Client: What is the tyrosine sitting among the phenylalanines on my target, a HigA family addiction module antidote protein from Betaproteobacteria?

The target sequence is: MGRGVSAAVPVRARAAGPGRPRARREPVHPGYFLDSRYLKPLKLTQLALAEELGISRRRVNELIRGKRGVSPDTAVRLAAYFRTEPEFWMQLQMAWDVHQAMKALK

My starting minibinder, 80 residues long, is: QSFPALARILKRLILAGDPEGFREHMEQIFESESPSTVRMLLINSAAYLEYFAPDGDEALLEIIEEFEEELEELEEEEEQ

A model of the two together, with the target as the first chain:
């Protein structure tokens, strides 16, 4: 077992108080968000999601793996099924795209 | 109230950073709505909290987790 573990003591809860929206504000790929905040808690398989959305399992898999972005069509389907606003999914995608563009700058 | 109305109220409380208001509404929802409705509202609330990351998000997260645990216990009892 390697020694690649972080030696840092966990950040104290005091540092995470109001007005310190640090780590949770970094964009993640919308597919990761979909998997971690929807599929896992609902115990929903990628196949089942594909069936509910009316899209191929391959498209769902690519989205979850971060190889495909959320299109407006997919955002509307996700919103209908998960009962969110479609703009929520588009905002996740926009934040990711801008983040990736910013990283590409030197 | 309908799901969209409940979801809007909870989202507003999350964006405002109002843990007491959120708890009060969730207590009412937990008592009056089906487990599947409660679960979807909690999942969406956690997702909104993570994305928006408002001031005071730790208190809101703790409340969401409390209700998620209580819901999970109810579902386990129904299976047994």
């Amino acid at each position: 077992m390697g020694r690649g573990v972080s030696a840092a003591v966990p950040v104290r809860a005091r540092a995470a108080g109001p007005g310190r929206p640090r780590a949770r504000r970094e964009p993640v790929h919308p597919g990761y968000f979909l998997d971690s905040r929807y599929l896992k808690p609902l115990k929903l398989t990628q196949l089942a999601l594909a069936e509910e959305l009316g899209i191929s399992r391959r498209r769902v898999n690519e989205l979850i793996r971060g190889k495909r972005g959320v299109s407006p069509d997919t955002a509307v389907r996700l919103a209908a099924y998960f009962r969110t606003e479609p703009e929520f999914w588009m905002q996740l995608q926009m934040a990711w795209d801008v983040h990736q563009a910013m990283k590409a700058l030197k | 109230q309908s799901f969209p109305a409940l979801a809007r109220i909870l989202k507003r409380l999350i964006l405002a950073g109002d843990p007491e208001g959120f708890r009060e509404h969730m207590e009412q929802i937990f008592e009056s709505e089906s487990p599947s409705t409660v679960r979807m509202l909690l999942i969406n609330s956690a997702a909104y909290l993570e994305y928006f990351a408002p001031d005071g998000d730790e208190a809101l997260l703790e409340i969401i987790e409390e209700f998620e645990e209580e819901l999970e216990e109810l579902e386990e009892e129904e299976e047994q």

Consultant: That is the target's Tyr38, which forms a largely hydrophobic patch with Phe33, Leu42, Phe82 and Phe88, bordered by Arg37, Arg83 and Glu85. The binder's third helix lies across it. Every structure here is a computed model, and every outcome a prediction rather than a measurement. Each round makes substitutions in the template, meaning the best binder so far.

Client: Is binding gained or reduced with K11Y+A47S+E58K? The binder's Lys11, in helix 1, pairs with the target's Glu85, Ala47 rests against Phe33 and Tyr38, and Glu58 has no steady partner.

Consultant: Reduced, by prediction. No reliable pose emerges, so the new contacts are unknown. A polar serine may suit those aromatic rings poorly, but its effect can't be separated from the others.

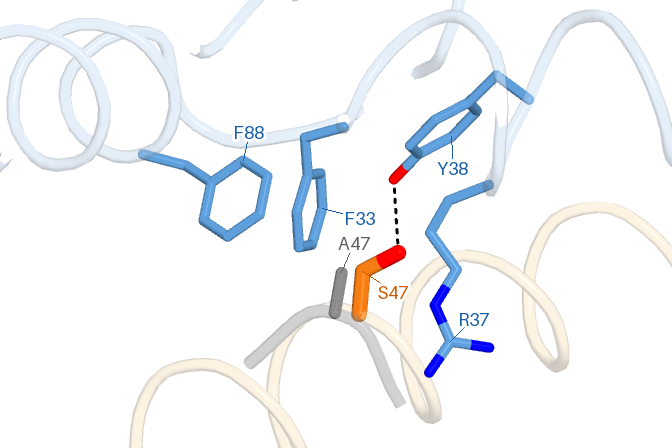
A47S near the target's Phe33 and Tyr38, with the old side chain gray, the new one orange and target residues blue. Here and below, any dashes link polar atoms that lie close in one sampled model; the description keeps to bonds found in a majority of the models.

Client: The binder's Asn44 hydrogen-bonds to the target's Tyr38 and Phe82 backbone. In the following loop, Ala53 grazes the target's Arg25 and Asp57 is free. True or false: N44T+A53S+D57Q binds less tightly than the template.

Consultant: True, it is predicted to bind less tightly. Its placement is uncertain, but threonine, shorter and branched, probably cannot span both partners as asparagine's amide does.

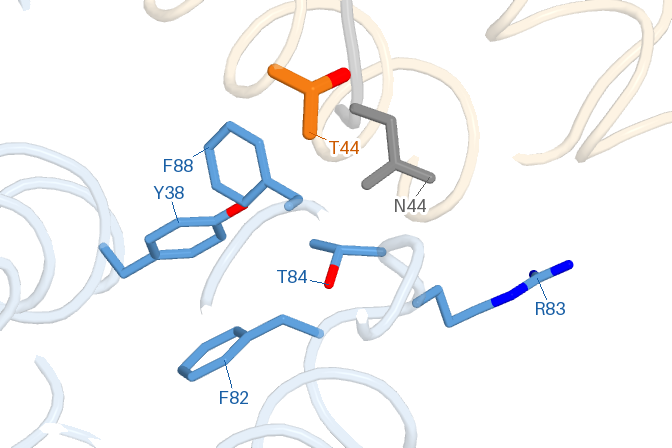
N44T beside the target's Tyr38 and Phe82.

Client: Is K11F+L61F bad news for binding? It replaces the lysine paired with the target's Glu85 and a helix 4 leucine outside the interface.

Consultant: Yes, predicted binding suffers, and the model finds no convincing arrangement. Both aromatic replacements of Lys11 have now fared poorly, perhaps because a ring fits badly beside glutamate, though neither comes alone.

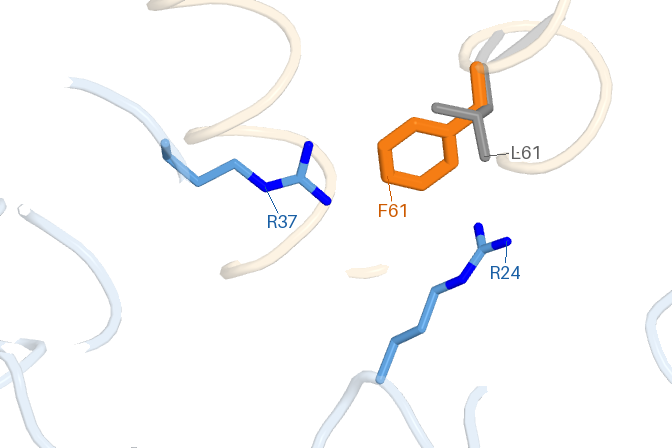
L61F, overlaid on the template's pose, with the target's Arg24 and Arg37.

Client: Is I43V+E50D+Y51F an upgrade? On helix 3, Ile43 touches the target's Tyr38, Pro41 and Leu42; Glu50 touches Phe33 and pairs with Arg37; Tyr51 meets Phe33, Phe88 and Leu92.

Consultant: Yes, a large predicted upgrade, and it becomes the template. The binder shifts: Val43 keeps Tyr38 and Leu42, Asp50 pairs with both Arg25 and Arg37, and Phe51 adds Gln91 and Ala95. The binder's Phe52 also reaches Phe88 and Gln91, and its Asp57 pairs with Arg22. Shorter side chains and a ring without a hydroxyl may let the helix settle more snugly, but the three substitutions share the credit.

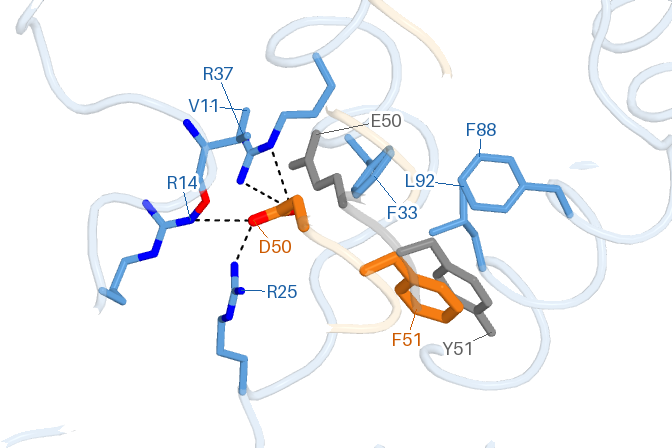
Y51F and E50D with the target's Arg25, Phe33, Arg37, Phe88 and Leu92.

Client: Suppose I introduce L6E+E69D. The binder's Leu6 has no steady target contact, while Glu69, in helix 4, pairs with the target's Arg3. What happens?

Consultant: Predicted binding stays put, and so does the template. Asp69 loses Arg3, and salt bridges to the target's Arg22 and Arg25 give way to one with Arg24. These peripheral pairings seem to be easily traded.

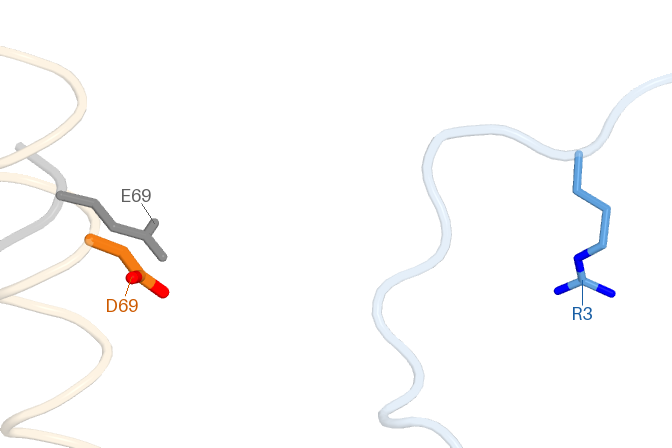
E69D with the target's Arg3.

Client: Would K11R+F51L strengthen the grip? Lys11 now bonds to the target's Glu85 and Gln91, and Phe51 nestles among Phe33, Phe88, Gln91, Leu92 and Ala95.

Consultant: No, it weakens the modelled grip. Arg11 keeps only Glu85, and Leu51 only Phe88 and Leu92. Leucine probably cannot fill the space that the broad ring covers, though the arginine may contribute.

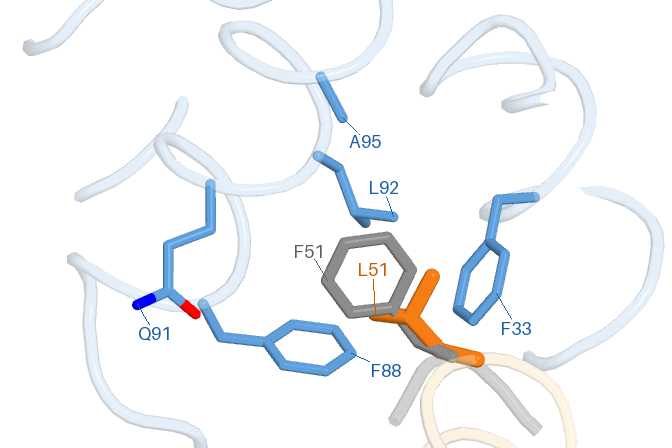
F51L among the target's Phe33, Phe88, Gln91, Leu92 and Ala95.

Client: Is binding gained or reduced with R8Q+K11R+Y48H? Besides that same lysine, this changes Arg8, which brushes the target's Glu85, and Tyr48, which lies on Thr84 and Phe88.

Consultant: Neither; predicted binding is about unchanged, and the template stays. His48 keeps Phe88, Gln8 has no partner, and Arg11 only skims Glu85. That salt bridge looks dispensable, which points toward Leu51 as the previous round's problem.

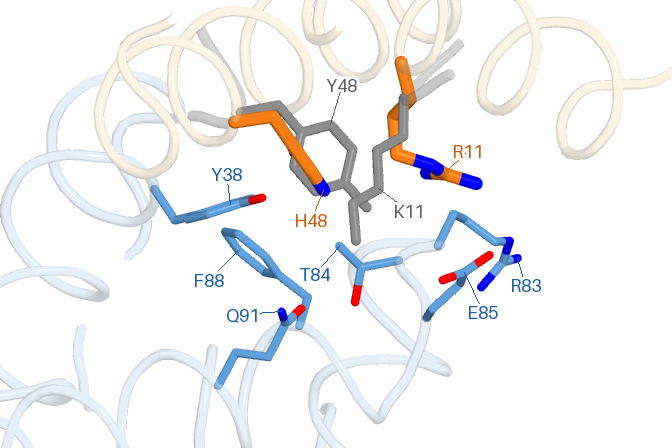
Y48H and K11R with the target's Thr84, Glu85, Phe88 and Gln91.

Client: Gln28, in binder helix 2, is off the interface, and Phe52 leans on the target's Phe88 and Gln91. True or false: Q28D+F52Y binds less tightly.

Consultant: False; it is predicted to bind more tightly and becomes the template. Tyr52 preserves the packing and adds a hydrogen bond to Gln91. Since Asp28 makes no steady contact, that bond is the likelier explanation.

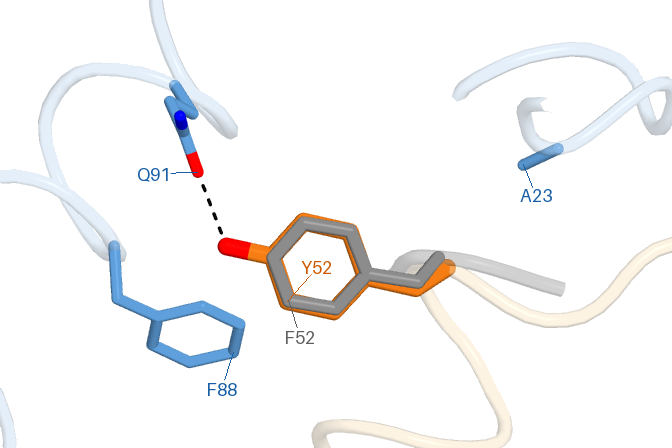
F52Y with the target's Phe88 and Gln91, the old binder overlaid on the new pose.

Client: Frankly, is N44F+D50E bad news? Asn44 still links the target's Tyr38 and Phe82, while Asp50 pairs with Arg25 and Arg37 and touches Phe33.

Consultant: Yes, predicted binding suffers badly, leaving no trustworthy pose. Phenylalanine cannot make the amide's hydrogen bonds and probably crowds that spot; the longer acid may also cost something.

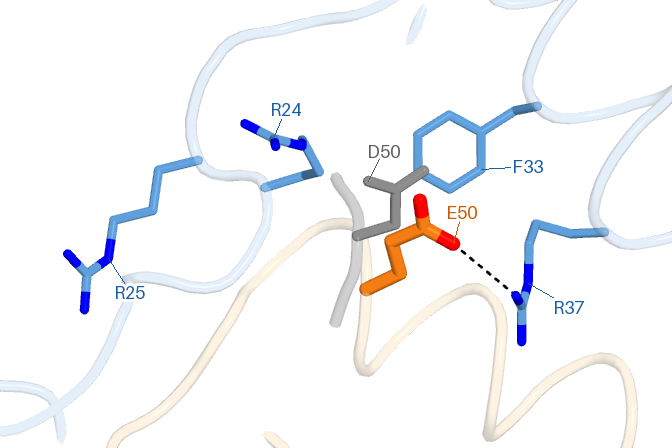
D50E near the target's Arg25, Phe33 and Arg37.

Client: Is F3W+N44L an upgrade? Phe3, in helix 1, rests on the target's Arg83, and Asn44 has the same partners as before.

Consultant: No, a steep predicted downgrade, with no dependable placement. Leucine is close to asparagine in size but nonpolar, suggesting that hydrogen bonding matters here. The tryptophan's share is unknown.

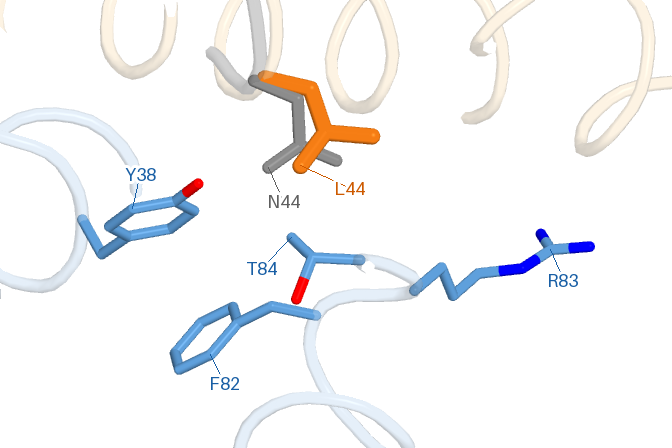
N44L, overlaid on the template's pose, beside the target's Tyr38 and Phe82.

Client: What happens if I introduce G17K+V43A+E70L? The binder's Gly17 sits in a loop without target contacts, Val43 touches the target's Tyr38 and Leu42, and Glu70 grazes Val5 and Ser6.

Consultant: Computed binding decreases sharply. Ala43 still touches both partners in a shifted pose, while Lys17 and Leu70 hold nothing. Alanine may bury too little surface, but the contacts don't explain so large a drop.

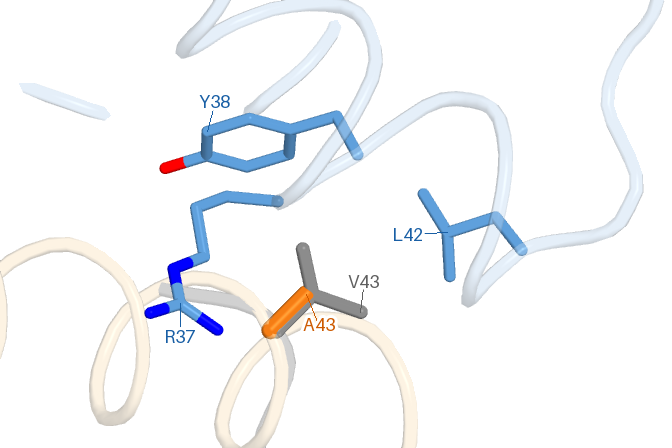
V43A with the target's Tyr38 and Leu42, the old binder overlaid on the new pose.

Client: Would F30Y+V43E+G56Y strengthen the grip? Of the three old residues, only Val43 steadily touches the target, at Tyr38 and Leu42.

Consultant: No, the predicted grip is far weaker, and the pose is unresolved. A plausible cause is the cost of pressing a carboxylate against that hydrophobic surface.

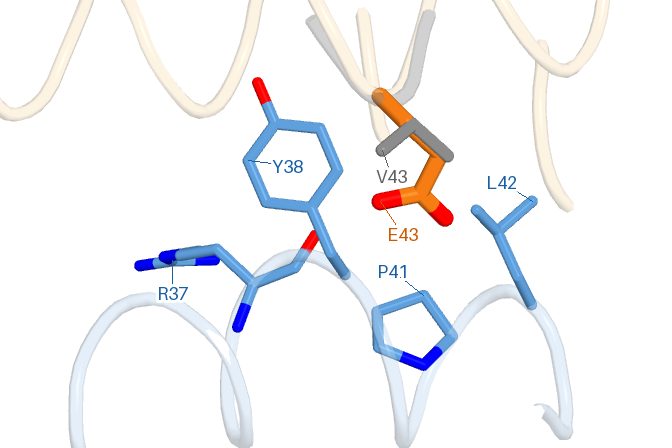
V43E, overlaid on the template's pose, near the target's Tyr38, Pro41 and Leu42.

Client: Is binding gained or reduced with D50E+P54I? Asp50 engages the target's Arg25, Phe33 and Arg37, and the binder's loop residue Pro54 brushes Arg20 and Arg22.

Consultant: Reduced, in the prediction. Glu50 keeps the same partners and Ile54 has none, so contacts explain little. The longer acid may seat the helix differently, or the loop may miss proline's rigidity.

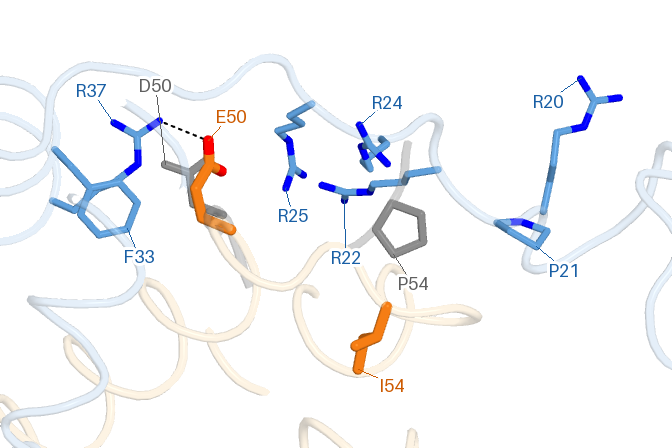
D50E and P54I with the target's Arg20, Arg22, Arg25, Phe33 and Arg37.

Client: True or false: F30W+V43R binds less tightly. Phe30, in helix 2, has no steady partner, and Val43 sits on the target's Tyr38 and Leu42.

Consultant: False; predicted binding is roughly equal, so the template stands. Arg43 lies along Tyr38, Pro41 and Leu42 and hydrogen-bonds to Arg37's backbone, while Trp30 reaches the target's Ala8 and Val9. Arginine's long stem may supply packing that alanine and glutamate cannot, though the tryptophan could be masking a cost.

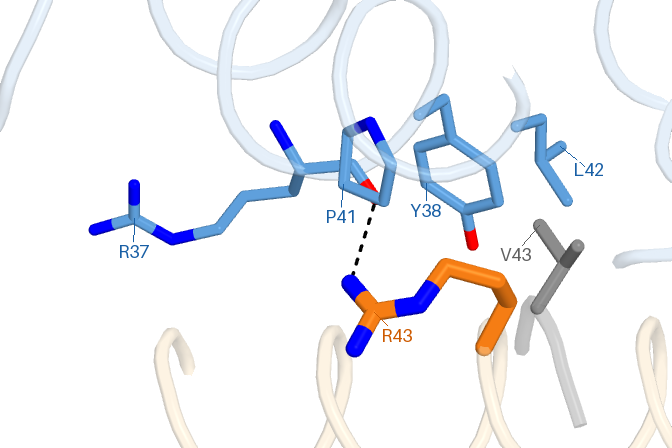
V43R with the target's Arg37, Tyr38, Pro41 and Leu42.

Client: Is N44Q+A47Y bad news? Both old residues touch the target's Tyr38, with Asn44 also bonding to Phe82's backbone and Ala47 meeting Phe33.

Consultant: Yes, modelled binding suffers greatly, and no credible pose remains. Glutamine keeps the amide but may overshoot its partners, and tyrosine is probably too bulky for alanine's niche. Either could be responsible.

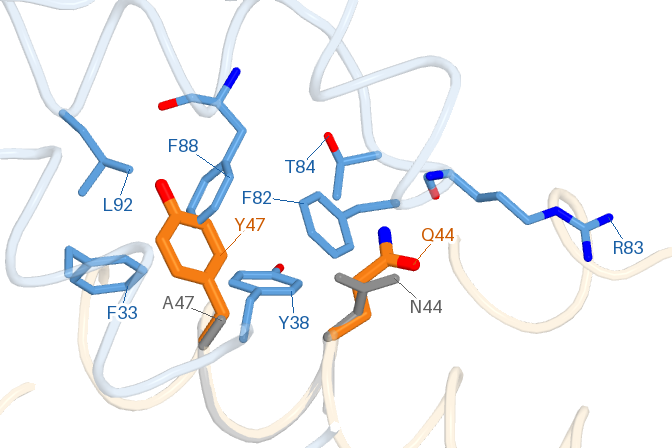
A47Y and N44Q, overlaid on the template's pose, with the target's Phe33, Tyr38 and Phe82.

Client: Is M40Q+D55G an upgrade? Met40, in helix 3, covers the target's Leu42 and Phe82, while the binder's loop residue Asp55 is unengaged.

Consultant: No, a predicted sideways move, and it isn't kept. Gln40 loses Leu42 but stays on Phe82 and hydrogen-bonds to its backbone, and Gly55 skims Arg22. The new bond may offset the lost packing.

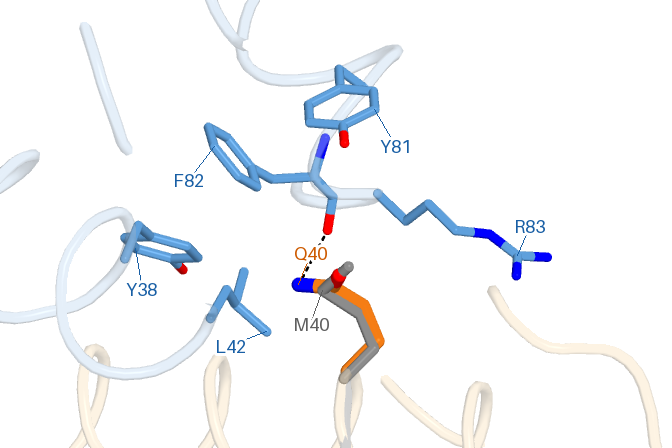
M40Q near the target's Leu42 and Phe82.

Client: Say I introduce T37D+E58P. Neither Thr37, in helix 3, nor Glu58, in helix 4, steadily touches the target. What happens?

Consultant: Predicted binding increases, and this becomes the template. Asp37 forms a salt bridge with the target's Arg83, a likely source of the gain. Pro58 makes no steady contact, but might help by stiffening the start of its helix.

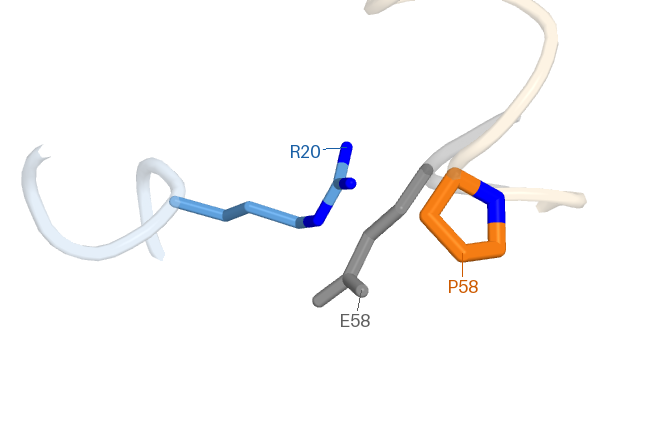
E58P with the target's Arg20, the old binder overlaid on the new pose.

Client: Would D50E+D55G+P58E strengthen the grip? Asp50 now touches the target's Phe33 and pairs with Arg37, Asp55 grazes Ala23, and Pro58 has no partner.

Consultant: No, it weakens the predicted grip. Glu50 keeps the same contacts, while Gly55 and Glu58 make none, so the cause is unclear. Still, every round containing D50E loses ground, suggesting that the shorter acid fits better.

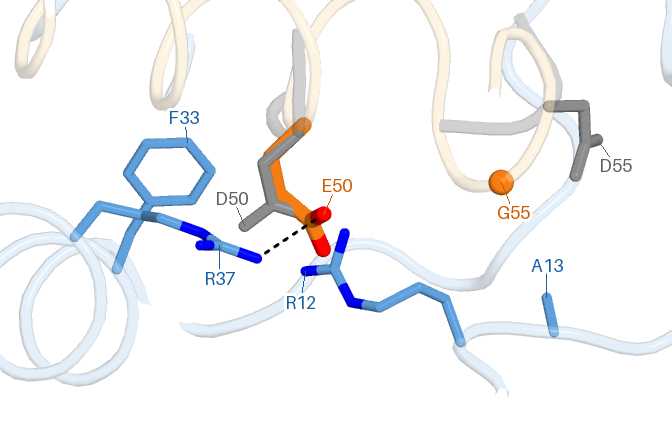
D50E and D55G with the target's Phe33 and Arg37, the old binder overlaid on the new pose.

Client: Which design comes out best overall?

Consultant: The one carrying Q28D+T37D+I43V+E50D+Y51F+F52Y+E58P. It is predicted to bind far better than the start, with a confidently modelled interface.

Its sequence is: QSFPALARILKRLILAGDPEGFREHMEDIFESESPSDVRMLLVNSAAYLDFYAPDGDPALLEIIEEFEEELEELEEEEEQ

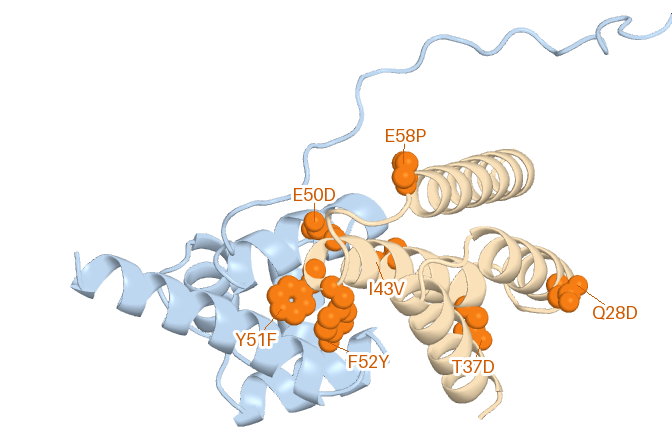
The whole final complex, with the target pale blue, the binder pale orange and side chains that differ from the start as orange spheres.

Client: So what does this target want from a binder?

Consultant: The predictions favor a helix fitted closely to the aromatic patch, though grouped substitutions make each preference an inference. At its center, they favor the binder's Asn44, bonding to the target's Tyr38 and Phe82 backbone, flanked by a small Ala47 and by Val43 against Tyr38 and Leu42. Around the target's Phe88 they favor rings: Phe51 for broad packing, Tyr52 for its bond to Gln91, and tyrosine or histidine at 48. At the edges they favor aspartates at binder positions 37 and 50, facing Arg83 and Arg37 respectively. Position 40 accepts methionine or glutamine.

They disfavor variants that replace Asn44, enlarge Ala47, put alanine or glutamate at 43, lengthen Asp50, trade Phe51 for leucine, or put an aromatic ring at 11.